Target, L-malyl-CoA/beta-methylmalyl-CoA lyase (citE1) from Haloarcula marismortui: MTRLCRTFQTAPAAIPNDNSAKFLVSGLTSKGFQAPDWLVPDIEDGTAPSMKDEAVDNIIEHIPDHADDFAGDILPRVEWAYDDANARERGIEQVTRLAEAVGEELDGFVFPKVGRLDDVRDAAGVIADAERDAGLPEGTLEMAIILETAPGRSDLREICQYATDSRLSGLVFGPVDYTAELGGRTLDGERPRWDGLLEALSNETSAADIVAIGGPFDQLFHERAGVTYYNAEGYADQVAYEATIGIDGSWSLHPKQTEQANRIHMPTVEEMERDLHKIESFNEAKREGTGAVVVDGQMVDEATYKNFANTVKTVRAIDETHPAQTEAYYDDDLLARARDVELIFG

Starting binder, a 125-residue nanobody (VHH): QVQLVESGGGLVQPGGSLRLSCAASGFTFSQYEMSWVRQPPGKGLEWVSYISESGGSTTYADSVEGRFTIIRDNDKKMVYLQMTSLKTEDTAVYYCARGFTVYYRGTYRYGMDVEGQGTQVTVSS

The two are predicted to dock like this:
């Protein structure tokens, strides 16, 4: 895994408040495990229709003040919809304005409500045009899309195959809009799970070597005797499920969710100990002229070594971006071993 | 570690006054909204009061409005509940709670994530 994306945190870029950029700035300045891998300043569903221009203004104003200190990636979600020419026109304007004003500080854009592959190509073309107009090198800005329409779902494989030689680097699931388009319903508080879609998403993105990100968990709070409490357990359960089926990252609506998702997506201390031990044992055998070893009942050879190396590569990617997180999560000796071990085969 | 420690409870006559205190540690206090909740004898929790991060916005349950005042001091990392005109119905364990707000799909949604051990207030006639 080479693209770090444990967390996709949307932050409304404007809210009805005297400090309209409150949540945008909070996302840009979060520390420790509350710092997301992907921050998504949200012009689209996170911002009221009357405040879209203010949202763009807030991004332009605040990104330069914080980008140098923000370790993750910044990808605004612009307006778009495969079946709404006005939304597409506003999205084009938003990408154009943002690339011109702050394109050197941004890592890309997120496009919602994409349709079939041709619509995805159109969105990528909008970014390419904006790069050219802003004087940015071709390919500077990446693209992520939200899979939340029936036509998008129908072309999932084709869209992922398109990513092989394009700026498309991630697909994100949008369950609310997807359910609505299919005519799905919530009965007795039960929301659709969409497990089959999530499994397909994990499969097709893995085949294309791009990232898959799960949908938001909007059961944010639950009531107990008339008092509202944060639903930490519900979110943790969804993130754990996503991780077990190979979804690379989780959608977060707030730094509290980001902290949980970042921790759950860390390789565990047990996984790290196990895989480091296997790597270290094989490296020792190679230096002594022994071709393979058996560790915990498993033959370690070149083919299986790469599986264990992936754990170390993941930890190194997190450590490079967020050393405060790895230093808090792993003890000093374990982390030093992960940093120092030679990866003979990648 | 996130900690909230309440104090200032006690026995008071109806019509009397008390001031509860809550000392916060282990987090960036000024970035969080704070609330008081209470649990009357043999009953569930009920919300009492809320105060925004800056202290500029406060709200109260109908049963205490006009009698209780929530105050915060971000420099000292303290929340207070000034209670006056106390009634026997105010008898409860009072908890200080930390919370946060999410703006999602056009609405603000608030909830609490940490509460203290509580302090007993008894109003006896």
């Amino acid at each position: 895994m080479t693209r770090l994306c444990r967390t996709f945190q949307t932050a409304p870029a404007a809210i009805p408040n005297d400090n309209s950029a409150k949540f945008l700035v909070s996302g840009l300045t979060s520390k420790g495990f509350q710092a997301p891998d992907w921050l998504v300043p949200d012009i689209e569903d996170g911002t009221a229709p009357s405040m879209k221009d203010e949202a763009v203004d807030n991004i332009i104003e605040h990104i330069p003040d914080h980008a140098d200190d923000f370790a993750g990636d910044i990808l605004p979600r612009v307006e778009w919809a495969y079946d709404d020419a006005n939304a597409r026109e506003r999205g084009i304007e938003q990408v154009t304005r943002l690339a011109e004003a702050v394109g050197e500080e941004l890592d890309g854009f997120v496009f919602p409500k994409v349709g079939r592959l041709d619509d995805v190509r159109d969105a990528a073309g909008v970014i390419a045009d904006a790069e050219r107009d802003a004087g940015l090198p071709e390919g500077t800005l990446e693209m992520a899309i939200i899979l939340e329409t029936a036509p998008g779902r129908s072309d999932l494989r084709e869209i992922c195959q398109y990513a092989t030689d394009s700026r498309l680097s991630g697909l994100v699931f949008g369950p609310v809009d997807y359910t609505a388009e299919l005519g799905g319903r919530t009965l007795d508080g039960e929301r659709p799970r969409w497990d089959g879609l999530l499994e397909a998403l994990s499969n097709e993105t893995s085949a294309a070597d791009i990232v898959a990100i799960g949908g938001p968990f909007d059961q944010l709070f639950h009531e107990r005797a008339g008092v509202t409490y944060y639903n930490a357990e519900g979110y943790a359960d969804q993130v754990a499920y996503e991780a077990t089926i190979g979804i690379d990252g989780s959608w977060s609506l707030h730094p509290k969710q980001t902290e949980q998702a970042n921790r759950i997506h860390m390789p565990t201390v047990e996984e790290m100990e196990r895989d480091l031990h296997k790597i270290e044992s094989f490296n020792e055998a190679k230096r002594e002229g022994t071709g393979a070893v058996v560790v915990d009942g498993q033959m370690v050879d070149e083919a299986t070594y790469k599986n264990f190396a992936n754990t170390v590569k993941t930890v190194r990617a997190i450590d490079e971006t967020h050393p405060a997180q790895t230093e808090a999560y792993y003890d000093d000796d374990l982390l030093a071993r992960a940093r120092d071990v030679e990866l003979i085969f990648g | 570690q996130v900690q909230l420690v309440e104090s200032g409870g006690g026995l008071v006559q109806p019509g009397g006054s008390l001031r509860l205190s809550c000392a916060a540690s282990g987090f960036t206090f000024s970035q969080y909204e704070m609330s008081w909740v209470r649990q009357p004898p043999g009953k569930g929790l009920e919300w009492v009061s809320y105060i925004s991060e800056s202290g500029g916005s406060t709200t109260y349950a109908d049963s205490v409005e006009g009698r209780f005042t929530i105050i915060r001091d971000n420099d000292k990392k303290m929340v207070y509940l000034q209670m006056t005109s106390l009634k026997t119905e105010d008898t409860a364990v009072y908890y200080c709670a930390r919370g946060f707000t999410v703006y999602y799909r056009g609405t603000y949604r608030y909830g609490m994530d940490v509460e203290g051990q509580g302090t007993q207030v008894t109003v006896s006639s």

The site included a largely nonpolar target patch at P12, I15, P16 and F23, a loop and strand region from D218 to Y230, and L253, H254 and K256. The binder met it mainly through its long CDR3 loop. Numbering is sequential along each chain, with no antibody scheme applied. Nothing was measured experimentally; all structures and binding effects were computational predictions. Each design was made from the best one so far, called the parent.

The T59Y+Y108W variant's predicted grip on the target was about as tight as before. Binder position 59 had no lasting target contact in either form. W108 kept the tyrosine's contact with target I15 and P16 and reached F23, but gave up a hydrogen bond to the P16 backbone. Extra nonpolar contact may have offset that loss. Neither edit was kept.

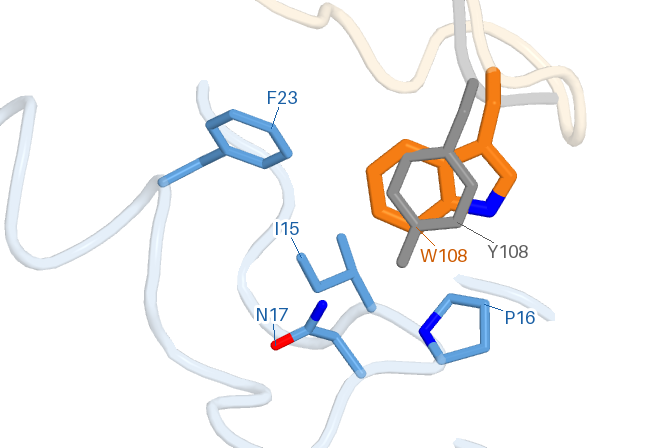
Y108W beside target I15, P16, N17 and F23, with the old side chain gray, the new one orange and target residues blue. In every panel, a dashed line is a polar contact in that particular model; only those that persist from model to model count as bonds in the text.

Modelled binding strength for Y32H+V102S+R105V seemed lower than for the parent. Binder V102 had rested against target L220 and H254, whereas the small, polar serine only grazed F23, L220 and F221. R105V removed salt bridges to target D45 and D177 and contact with V176, while Y32H lost a faint touch on target Q34. Lost packing and lost charge pairing were both plausible causes. The parent stayed.

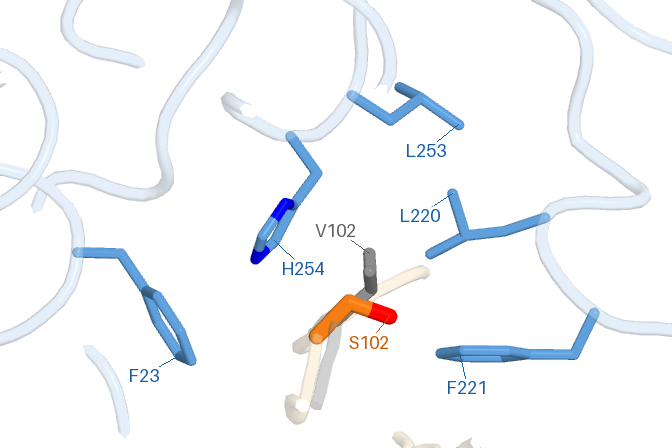
V102S with target F23, L220, F221, L253 and H254.

Q31R+Y32W+T88S, compared with the parent, was predicted to enhance affinity. Binder Q31 had made no stable contact, but the longer arginine hydrogen-bonded to target S26, T29 and S30, including the S26 backbone. W32 lay against target K256, where the tyrosine had only brushed Q34; an indole offers a broad face to a lysine's aliphatic chain. Binder position 88 stayed off the interface, and R105 lost its salt bridge to target D45. The new CDR1 contacts were the likely source of the gain, though no edit was tested alone. This design became the parent.

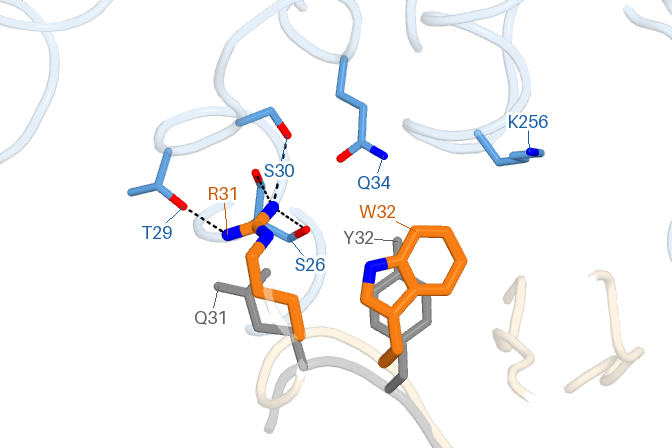
Q31R+Y32W with target S26, T29, S30, Q34 and K256.

The model said Y108I+G111S greatly weakened the interface. Binder Y108 had covered target I15 and P16 and hydrogen-bonded to the P16 backbone; isoleucine merely skimmed I15 and N17. S111 pressed against target F221 and Y230, which the glycine had scarcely touched. Binder R31 also traded its bonds to target S26 and T29 for one to Q34. A side chain at 111 may have displaced the binder, but that could not be separated from the loss of Y108. Both edits were dropped.

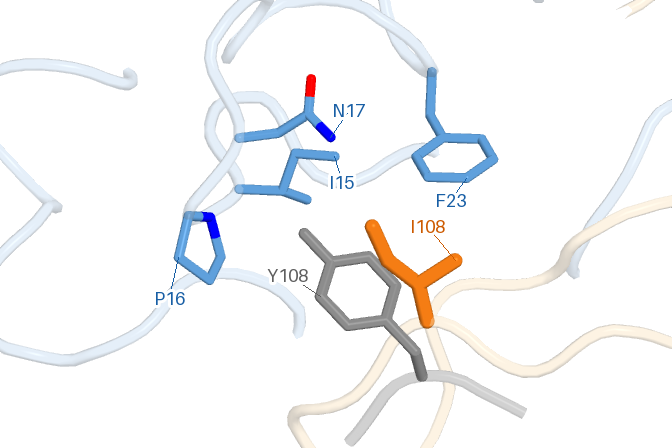
Y108I with target I15, P16, N17 and F23.

The L45R variant's computed grip was no tighter or looser than before. In the parent, this framework leucine sat against target A225 and V227, with a backbone hydrogen bond to A225. Arginine made only glancing contact with those residues and Y229. Gains elsewhere, including salt bridges from binder R105 to target D45 and D177, may have compensated. The parent was unchanged.

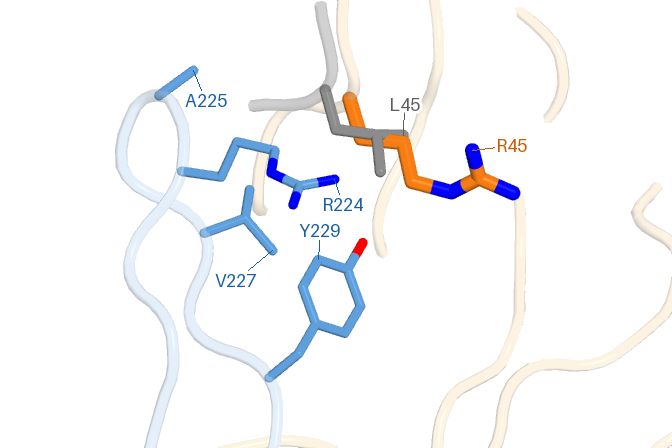
L45R with target R224, A225, V227 and Y229.

Predicted binding strength for E89D+F100W came out lower than for the parent. Binder position 89 made no steady contact, and W100 met the same target residues as F100: F221, Y230, H254 and K256. Around it, binder W32 lost target K256, and binder V102 and R109 lost target L220. Although other contacts formed, the larger ring may have unsettled its neighbors. The edits were discarded.

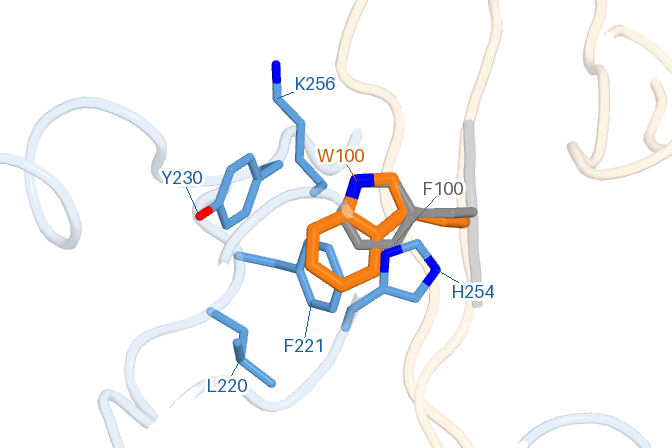
F100W with target L220, F221, Y230, H254 and K256.

L45R+E65K was predicted to enhance affinity slightly over the parent. R45 again exchanged the leucine's close contacts for light ones with target A225, V227 and Y229, and binder D113 gained packing against target K256. Binder position 65 had no persistent contact with either charge. Since L45R alone had been neutral, the comparison pointed to E65K or the combination, but the contacts did not explain the small gain. Both edits were carried forward.

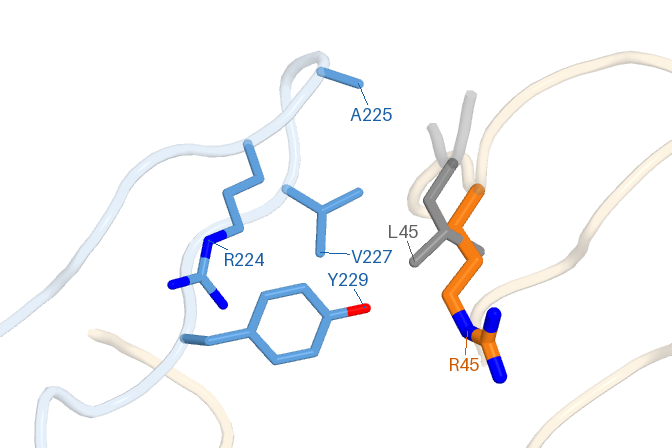
L45R beside target R224, A225, V227 and Y229.

According to the model, M112W weakened the interface. Binder position 112 paired with a target strand through backbone hydrogen bonds to T228 and Y230, and these survived. The side chain's contacts, however, shifted from target V227 and Y229 to V227 and T228, and binder E115 lost its hydrogen bond and packing with Y229. The rigid indole probably fitted this strand less well than flexible methionine. M112 was retained.

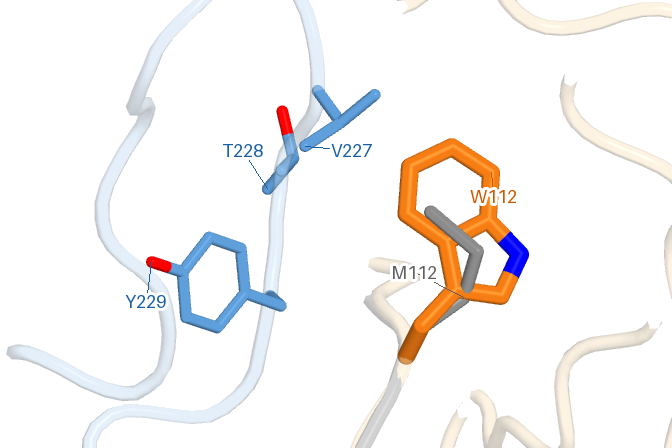
M112W with target V227, T228 and Y229.

The V5Q+P40A variant's expected grip was much the same as before. Neither framework position engaged the target before or after editing, consistent with the unchanged contacts elsewhere. The parent stayed.

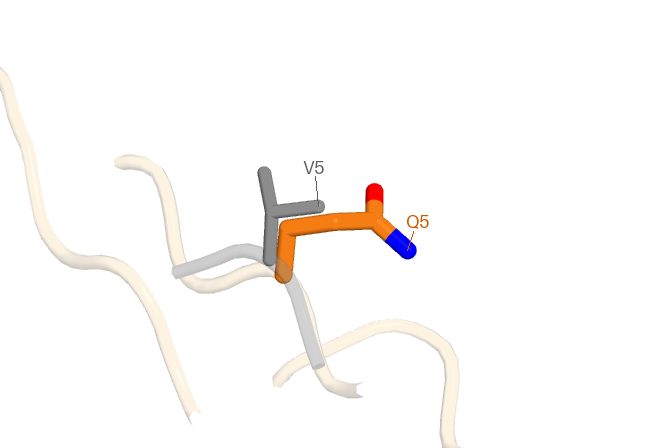
V5Q, with no target residue near enough to draw.

Computed binding strength for V5Q+I71A seemed level with the parent. These binder positions also lay outside the interface. Hydrogen bonds appeared between the backbones of binder R45 and target A225, and between binder Y104 and target D218, without evident benefit. Neither edit was kept.

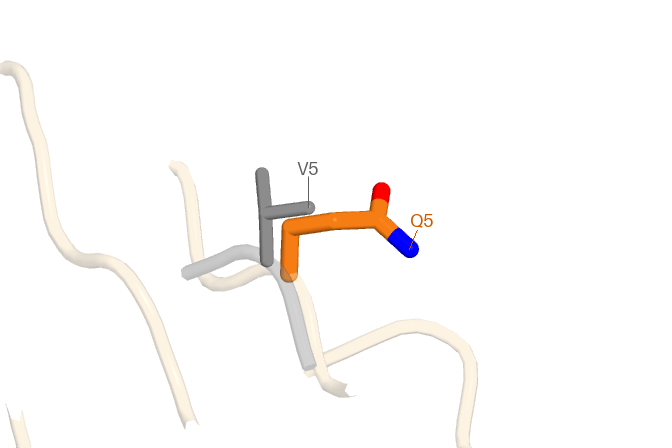
V5Q in the binder framework, with no target residue within drawing range.

E115W, compared with the parent, was predicted to preserve affinity. The glutamate had touched target Y229 and hydrogen-bonded to it. Tryptophan lost that bond but spread across target V227 and Y229, while binder M112 lost contact with Y229. This looked like an even exchange of polar for nonpolar contact, and the parent was retained.

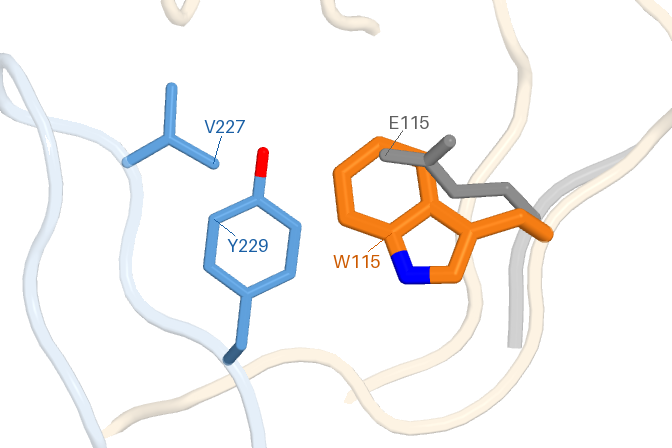
E115W with target V227 and Y229.

The model said S30D+K77N+E115W slightly strengthened the interface. W115 again lay across target V227 and Y229, and binder positions 30 and 77 had no steady contacts before or after. As E115W alone had been neutral, the other edits presumably contributed. Both made the binder more negative, so a longer-range charge effect was possible, but no direct contact accounted for the result. This design became the parent.

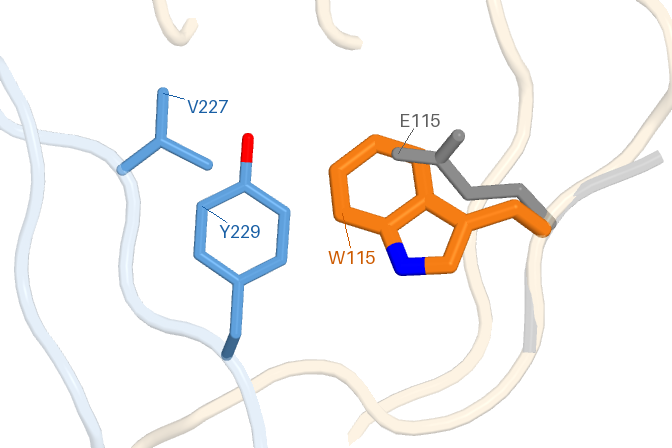
E115W beside target V227 and Y229.

The M112I variant's predicted grip was looser than before. The backbone bonds to target T228 and Y230 again held, but binder Y110 lost its backbone hydrogen bond to T228, and binder V102 lost contact with target H254. Isoleucine branches next to the backbone and may have nudged the loop out of place. Together with M112W, this suggested that a flexible, unbranched chain suited the position. The edit was dropped.

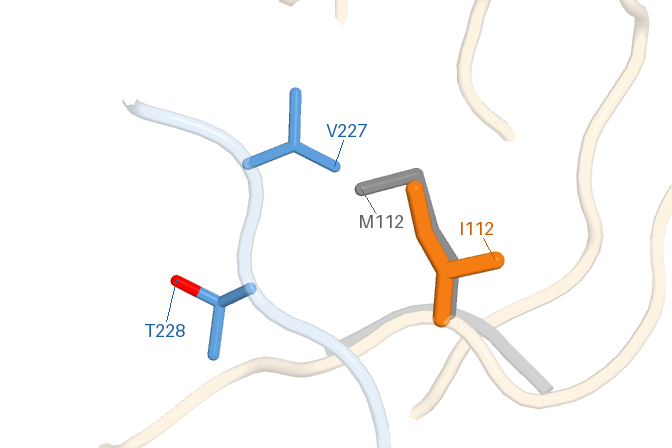
M112I with target V227 and T228.

Modelled binding strength for R105V+G111T+D113Q was far lower than for the parent. R105V cost only a faint contact with target V176. T111 pushed against target F221, Y229 and Y230, where glycine had only brushed F221 and T228. Binder D113 had rested against target Y230 and formed a salt bridge with K256, whereas neutral glutamine just grazed A232 and K256. As in the design containing G111S, binder R31 lost bonds to target S26 and T29. Crowding at 111 and the broken salt bridge were both plausible causes, though neither was isolated. The parent stayed.

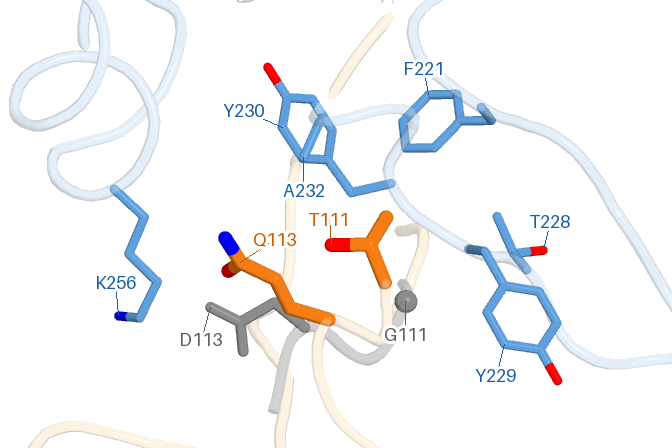
G111T+D113Q with target F221, T228, Y229, Y230, A232 and K256.

The best design overall carried S30D+Q31R+Y32W+L45R+E65K+K77N+T88S+E115W. It was predicted to bind far better than the starting nanobody, with a confidently modelled interface.

Final sequence: QVQLVESGGGLVQPGGSLRLSCAASGFTFDRWEMSWVRQPPGKGREWVSYISESGGSTTYADSVKGRFTIIRDNDKNMVYLQMTSLKSEDTAVYYCARGFTVYYRGTYRYGMDVWGQGTQVTVSS

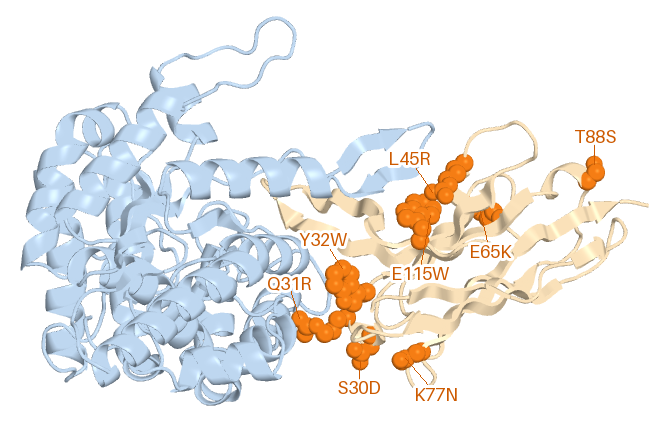
The whole final complex, with the target pale blue, the binder pale orange and side chains that differ from the start as orange spheres.

The predictions favored a binder anchored by aromatic and nonpolar CDR3 side chains: F100 against target F221, Y230, H254 and K256; V102 against L220 and H254; Y104 against D218 and L253; and Y103 and Y108 on the patch around I15 and P16. Polar contacts framed this core. Binder R109, Y110 and M112 hydrogen-bonded along the target's D218 to Y230 segment, while binder D113 and E53 paired with target K256 and K22, respectively. The clearest gain came with a long hydrogen-bond donor at binder position 31, facing target S26, T29 and S30, together with a broad aromatic at binder position 32, near target K256. Binder positions 45 and 115 tolerated either charged or nonpolar residues.

The predictions disfavored enlarging binder F100 or replacing M112 with a bulky or branched residue. On evidence from combined edits only, they also favored keeping glycine at 111, a nonpolar side chain at 102, an aromatic at 108 and an acid at 113, and avoiding valine in place of R105.